# Editing a nanobody against a Pseudomonas OmpR/PhoB-type domain

The surface this nanobody covered was part helix and part loop. A helix ending in a tryptophan led into a stretch of glycine, isoleucine, histidine, phenylalanine and proline, offering both greasy side chains and exposed backbone, with other helices alongside. It belonged to an OmpR/PhoB-type domain-containing protein from Pseudomonas.

Target sequence: MASNIPPWLQVNDLQPSETLRILNRIAAGAGHLAFSDLHLDPACREVSCDGRRIILKATSCRLLVALIVNPEQIVSRSALFEAVWGIHFDPGTKVLEVQLSYLRKVLVALGCSVRIHTHRGIGLSLHAQR

Starting nanobody: EVQLVESGGGLVQAGESLRLSCAASGSIASAISVGWYRQPPGKQREGVAAILSDGTPLYAESVKGRFAISKANAKNTVYLQMNSLRPEDTAVYYCKVFNERGAYWGQGTQVTVSS

In silico complex, binder last:
Amino acid sequence: MASNIPPWLQVNDLQPSETLRILNRIAAGAGHLAFSDLHLDPACREVSCDGRRIILKATSCRLLVALIVNPEQIVSRSALFEAVWGIHFDPGTKVLEVQLSYLRKVLVALGCSVRIHTHRGIGLSLHAQR
Amino acid sequence: EVQLVESGGGLVQAGESLRLSCAASGSIASAISVGWYRQPPGKQREGVAAILSDGTPLYAESVKGRFAISKANAKNTVYLQMNSLRPEDTAVYYCKVFNERGAYWGQGTQVTVSS
């Protein structure tokens, strides 16, 4: 019985998100995630680029995992609330935006080519720049 | 690892109030979120309210201004104050704790609002 899905991504939810379950299983099984020059070790919440390393807050790490396992694809706001806080509704508040702001500062501090794009009213995506 | 027991449901008239309680067998202070979901008759379960670890309350649009979520960490209990109840609030209400070990659910408590 292989069960490497992180506990914060529910397995016993009555309405499971198959996409997020699959992505979190891959993340747990890989032990290490990467996109372009950005590297993330979810177990220790360490994000790195070209030898520079930063330890993320737990909430921001869950946000980055949700984005990095589906690079260049839009992850909807509702999927992000599920992945980050385990809730199945969009409360219409700024709690996601606070985490986004912090994570953007981290990506700039790392000096990596990866950026988070906002698709207003829809969701977020992770992209590499030249 | 966390067992949850809901109480406080019942039959009420439209416009009345109810307070639901959810007693947890373990600490909820460090949970990522603690909240309430409901399943109306013949419908999918939907989110109602949640409290994040920093105490921030979040609400579904349909209940904003009418429902209030709170928690008492010392009692390992989360509450849902439901005011101005409507027939469409009729549902089985479930408590959920989401932590780093996973999601834990209660057995549910029935709320019926007659017109």

Every structure here was computed, and each change in binding reflects how a structure prediction model rated that variant's interface, with nothing measured. Residues are numbered sequentially along each chain, so the nanobody does not follow an antibody numbering scheme. Each step made one edit to the best design so far.

## Step 1: Lys96→Tyr

With Lys96→Tyr in CDR3, the nanobody was expected to be a much weaker binder than the starting design. The lysine had formed a salt bridge with the target's Asp13 and hydrogen bonds to His88 and the Gly86 backbone. Tyrosine only grazed Gly86 and Ile87. A rigid, neutral ring probably could not replace a flexible, charged side chain among these polar partners.

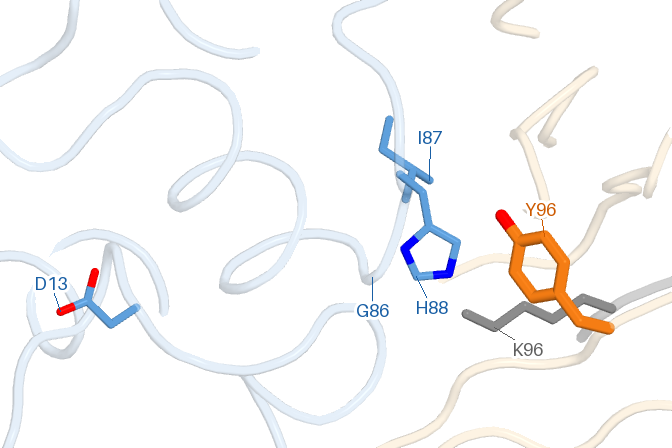
Lys96→Tyr near the target's Asp13, Gly86, Ile87 and His88, with the old side chain gray, the new one orange and target residues blue. Only one of the repeated predictions is pictured each time, with dashes for its possible hydrogen bonds; only those that persist from model to model count as bonds in the text.

## Step 2: Ser33→Arg

Ser33→Arg, in CDR1, gave what was expected to be a far weaker binder. Serine had hydrogen-bonded to the backbone of the target's Trp85, whereas the arginine variant could not be placed reliably. A serine bonded to backbone sits close to its partner, so there may have been no room for a long side chain.

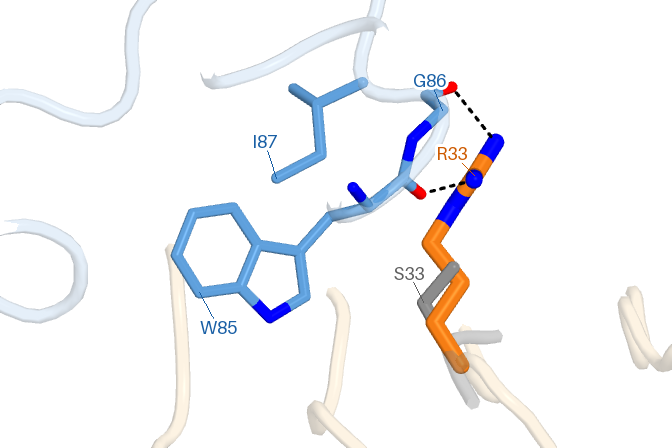
Ser33→Arg beside the target's Trp85, Gly86 and Ile87.

## Step 3: Ser33→Asp

The Ser33→Asp variant was also expected to be a much weaker binder, and its position on the target was uncertain. Aspartate is far shorter than arginine and oppositely charged, but it normally cannot donate a hydrogen bond as serine can. This spot seemed to favor a small, neutral hydroxyl over either charge.

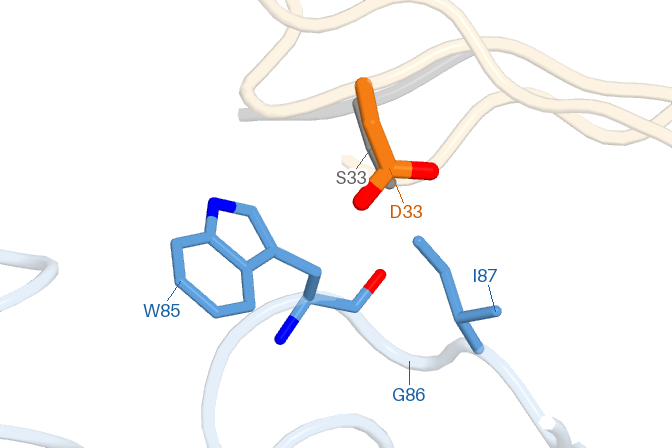
Ser33→Asp with target residues Trp85, Gly86 and Ile87.

## Step 4: Ile32→His

Next door in CDR1, Ile32→His was expected to make a far weaker binder. Isoleucine had rested against the target's Arg62 and Trp85. With histidine, no trustworthy arrangement of the complex emerged. A polar ring was plausibly a poor substitute for hydrocarbon against the tryptophan and the arginine's stem.

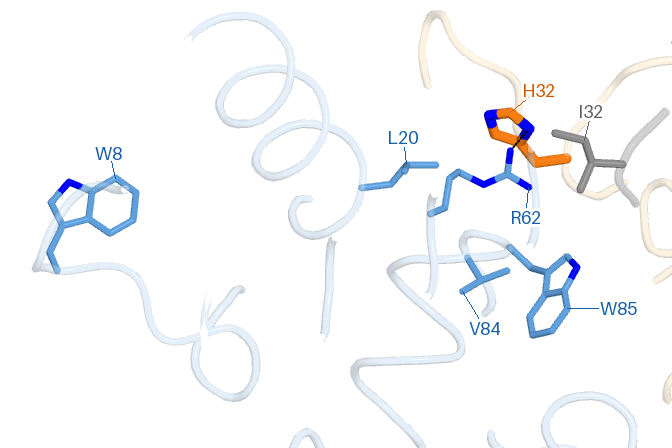
Ile32→His among the target's Leu20, Arg62, Val84 and Trp85.

## Step 5: Phe98→Leu

A weaker binder was expected from Phe98→Leu in CDR3. Phenylalanine had lain against the target's Trp85 and Gly86, while leucine touched Trp8 instead. The nanobody's Lys96 also lost its hydrogen bond to the target's His88. Leucine kept the position hydrophobic, but its branched shape apparently fitted the local surface less well.

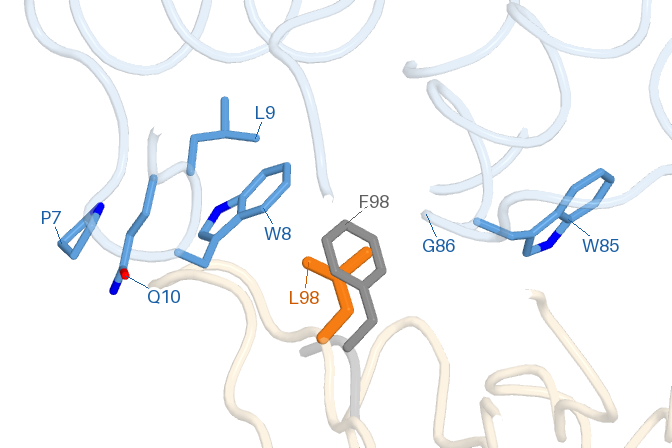
Phe98→Leu near the target's Trp8, Trp85 and Gly86.

## Step 6: Ala50→Val

Ala50→Val, in CDR2, left the nanobody expected to be a weaker binder. Valine kept alanine's contact with the target's Phe89 and added Ile87. However, the nanobody's Leu58 came away from Phe89, and its framework Lys64 lost a hydrogen bond to the target's Pro91 backbone. The extra bulk may have nudged the target loop away from these neighbors.

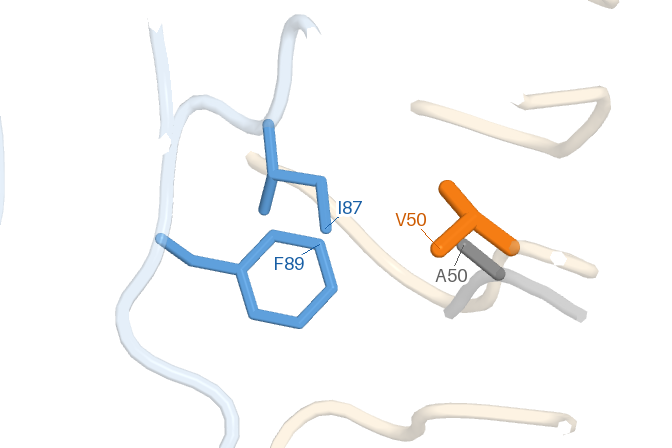
Ala50→Val next to the target's Ile87 and Phe89.

## Step 7: Leu52→Ile

After Leu52→Ile in CDR2, the design was expected to be a stronger binder. Leucine had touched the target's Trp85, and isoleucine reached Val95 as well. The two side chains have the same size but branch at different carbons, which suggests a better match in shape to this hydrophobic patch. The edit was carried forward.

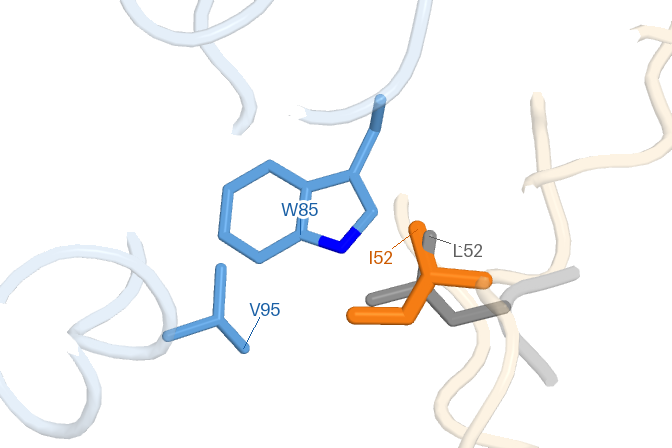
Leu52→Ile with the target's Trp85 and Val95.

## Step 8: Leu58→Trp

Leu58→Trp, also in CDR2, was expected to yield a much weaker binder than the Ile52 design. Leucine had nestled against the target's Phe89, Pro91 and Val95. Tryptophan missed Val95, and the nanobody shifted, bringing its Phe98 against the target's Arg62 and its Glu100 against Ala58. Its framework residues Tyr37 and Lys64 lost their hydrogen bonds to the His88 and Pro91 backbone, respectively. The large ring probably could not fit without moving the whole interface.

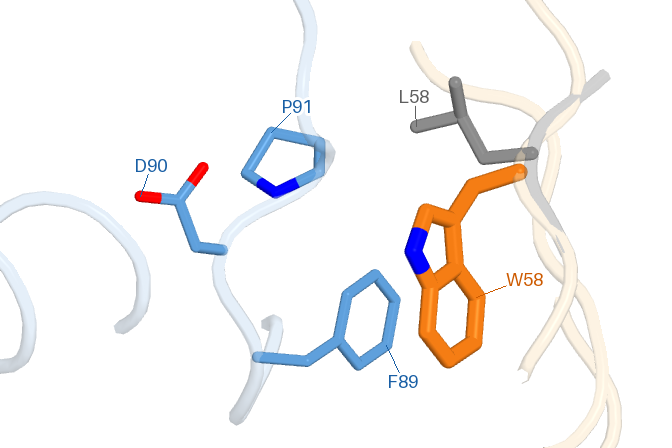
Leu58→Trp near the target's Phe89, Asp90 and Pro91, with the old binder laid onto the new pose.

## Step 9: Ser53→Gln

With Ser53→Gln in CDR2, the nanobody was expected to be about as strong a binder as before. Serine had only brushed the target's Thr59, and glutamine found no lasting partner. The nanobody's Ile52 lost touch with the target's Val95 at no evident cost. Position 53 appeared peripheral, and serine stayed.

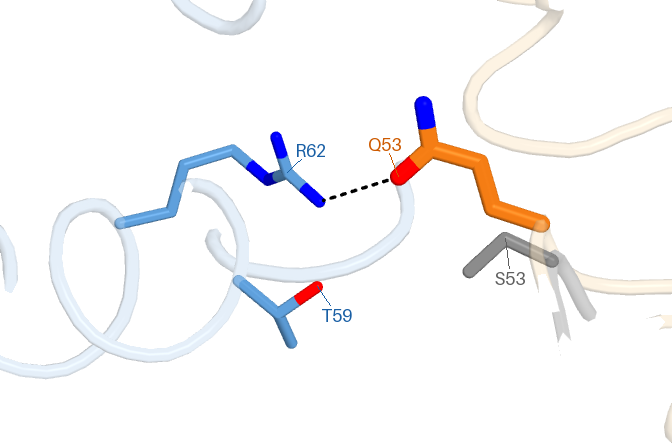
Ser53→Gln near the target's Thr59 and Arg62.

## Step 10: Leu58→Ile

The Leu58→Ile variant was expected to be a far weaker binder. Isoleucine held on to the target's Phe89 and Pro91 but traded Val95 for Ile87. The nanobody's Thr56 took up contact with Val95, while its Ala50 lost Phe89. These exchanges hardly explain so large a drop, though they hint that leucine's exact shape mattered here.

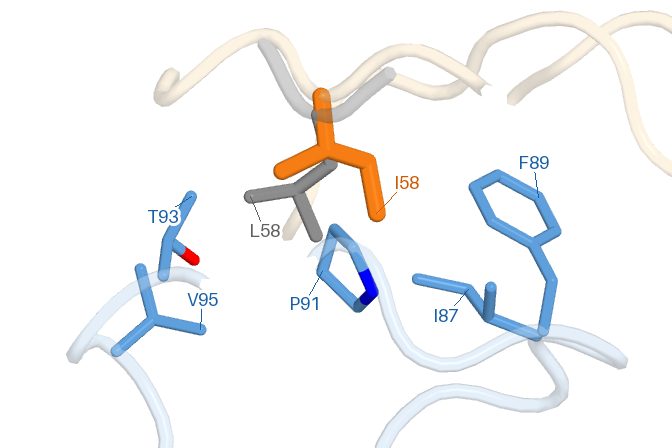
Leu58→Ile among the target's Ile87, Phe89, Pro91 and Val95.

## Step 11: Leu58→Arg

A much weaker binder was likewise expected from Leu58→Arg. Arginine lay along the target's Phe89 and Pro91 and hydrogen-bonded to the Pro91 backbone, but missed Val95. The nanobody moved, and its Ile52 met the target's Ile87. Its Tyr37 and Lys64 lost their backbone hydrogen bonds, and its Lys96 lost the bond to the target's His88. Like tryptophan and isoleucine, arginine seemed unable to reproduce leucine's fit.

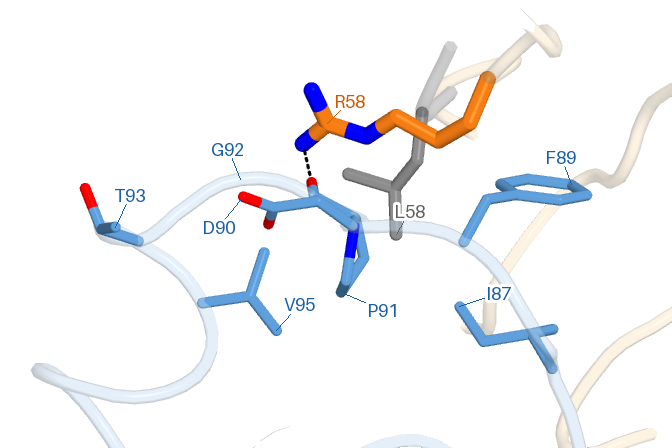
Leu58→Arg beside the target's Phe89, Pro91 and Val95.

## Step 12: Ala103→Phe

Ala103→Phe, in CDR3, was expected to make neither a stronger nor a weaker binder. Alanine had been only faintly in contact with the target's Val11, and phenylalanine settled against Asn12 and Gly86. A polar side chain and a glycine offer a ring little hydrophobic surface, which may be why nothing was gained. Alanine stayed.

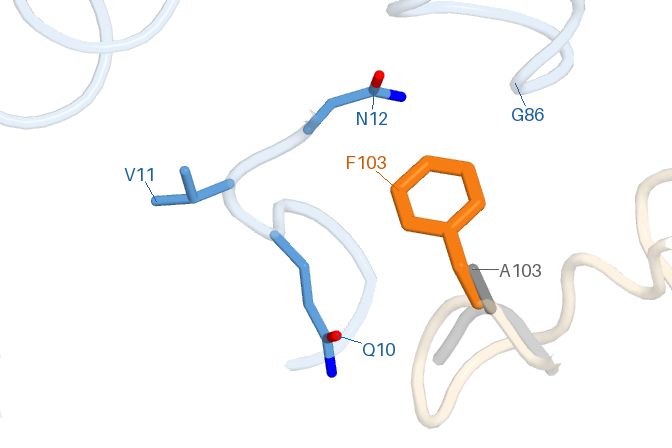
Ala103→Phe near the target's Val11, Asn12 and Gly86.

## Step 13: Phe98→Ala

Phe98→Ala produced what was expected to be a stronger binder. In place of phenylalanine's close contact with the target's Trp85 and Gly86, alanine just skimmed those residues and Leu20. The nanobody's Lys96 and Trp105 now leaned on the target's His88, although its Ile52 let go of Val95.

Removing the ring may have let neighboring residues settle closer. On that reading, leucine in step 5 had given up the ring's contacts without freeing enough room. Ala98 joined Ile52 in the best design so far.

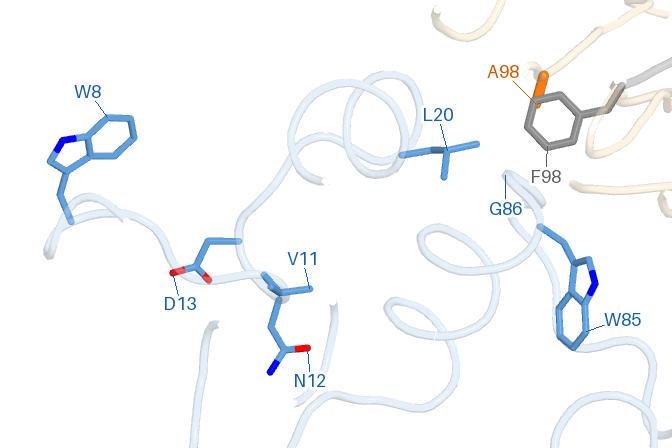
Phe98→Ala with the target's Leu20, Trp85 and Gly86.

## Step 14: Ile52→Tyr

Ile52→Tyr was expected to give a far weaker binder than the design carrying Ile52 and Ala98. Isoleucine had sat against the target's Trp85, but the tyrosine variant had no dependable placement. Since both leucine and isoleucine had been accommodated, the space probably suited a medium aliphatic side chain and not a long ring with a polar tip.

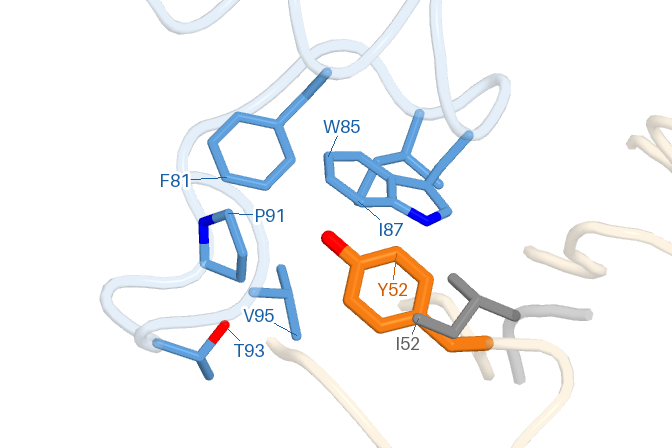
Ile52→Tyr among the target's Phe81, Trp85, Ile87 and Val95.

## Step 15: Ser33→Val

With Ser33→Val, the nanobody was expected to be a much weaker binder, and the modelled complex was again uncertain. Valine is fairly small and uncharged, so charge alone could not account for the results at this position. All three replacements were bulkier than serine and lacked its hydroxyl, pointing to tight space, the hydrogen bond to the target's Trp85 backbone, or both.

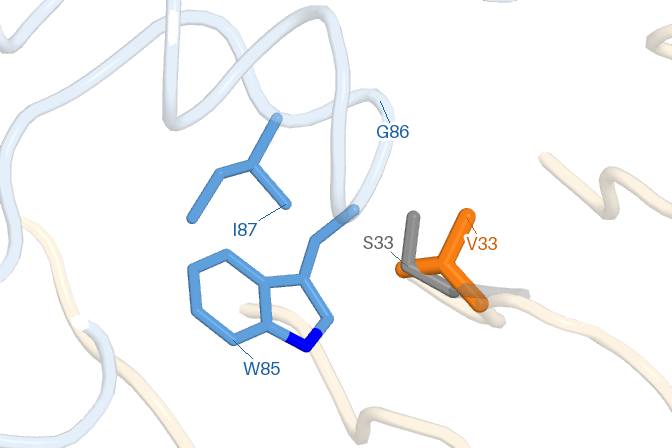
Ser33→Val beside the target's Trp85, Gly86 and Ile87.

## Step 16: Glu100→Thr

The CDR3 edit Glu100→Thr was expected to make a stronger binder. Glutamate had only glanced off the target's Asn24, whereas threonine sat against both Leu20 and Asn24. The nanobody's Ala98 closed in on the target's Gly86, and its Ala103 on Ser17. Meanwhile, its Lys96 and Trp105 lost their contacts with the target's His88, including the lysine's hydrogen bond.

Threonine, short and neutral with both a methyl and a hydroxyl, plausibly suited this partly greasy, partly polar helix face better than a long acid did. The edit was kept.

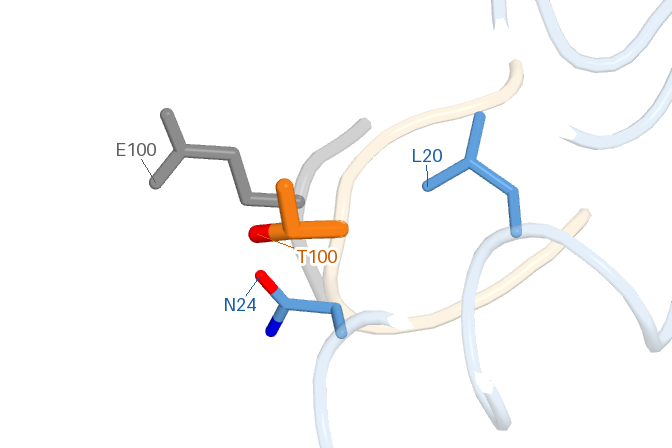
Glu100→Thr against the target's Leu20 and Asn24.

## The final design: Leu52→Ile, Phe98→Ala and Glu100→Thr

The best design overall carried these three edits. It was expected to be a much stronger binder than the starting nanobody, and its interface was predicted with confidence.

Final nanobody: EVQLVESGGGLVQAGESLRLSCAASGSIASAISVGWYRQPPGKQREGVAAIISDGTPLYAESVKGRFAISKANAKNTVYLQMNSLRPEDTAVYYCKVANTRGAYWGQGTQVTVSS

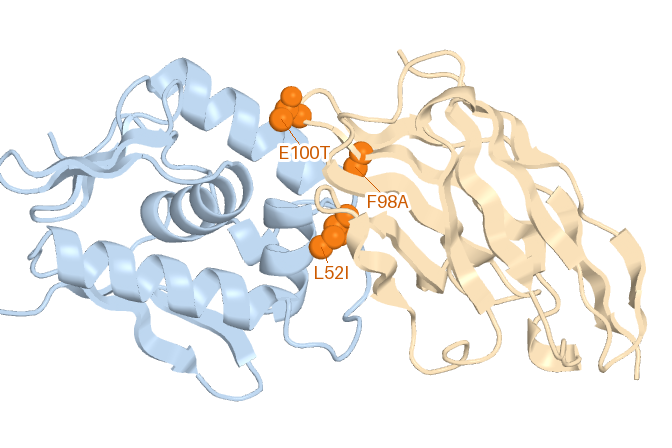
The whole final complex, with the target pale blue, the binder pale orange and the side chains that differ from the start as orange spheres.

## What this target wants from a binder

The predictions favored a close fit around the target's Trp85 and the loop after it. On the nanobody, that meant aliphatic side chains at positions 32 and 52 against Trp85, a small Ala50 against Phe89, and Leu58 spanning Phe89, Pro91 and Val95.

Hydrogen bonds to the target's backbone accompanied this packing: Ser33 to Trp85, Lys96 to Gly86, Tyr37 to His88 and Lys64 to Pro91. The small hydroxyl at 33 and the lysine at 96 were preferred to every replacement tried. The framework residues Tyr37 and Lys64 were never edited, so their importance is only inferred.

In CDR3, the predictions favored compact side chains, with Ala98 by the target's Gly86 and Thr100 against its Leu20 and Asn24. Nanobody positions 53 and 103 each tolerated a larger residue without benefit.

The predictions argued against extra bulk at nanobody positions 33, 50, 52 and 58, charge at 33 or 58, histidine at 32, tyrosine at 96 and leucine at 98. Even swapping leucine for isoleucine depended on the site, raising predicted binding at position 52 and sharply lowering it at 58.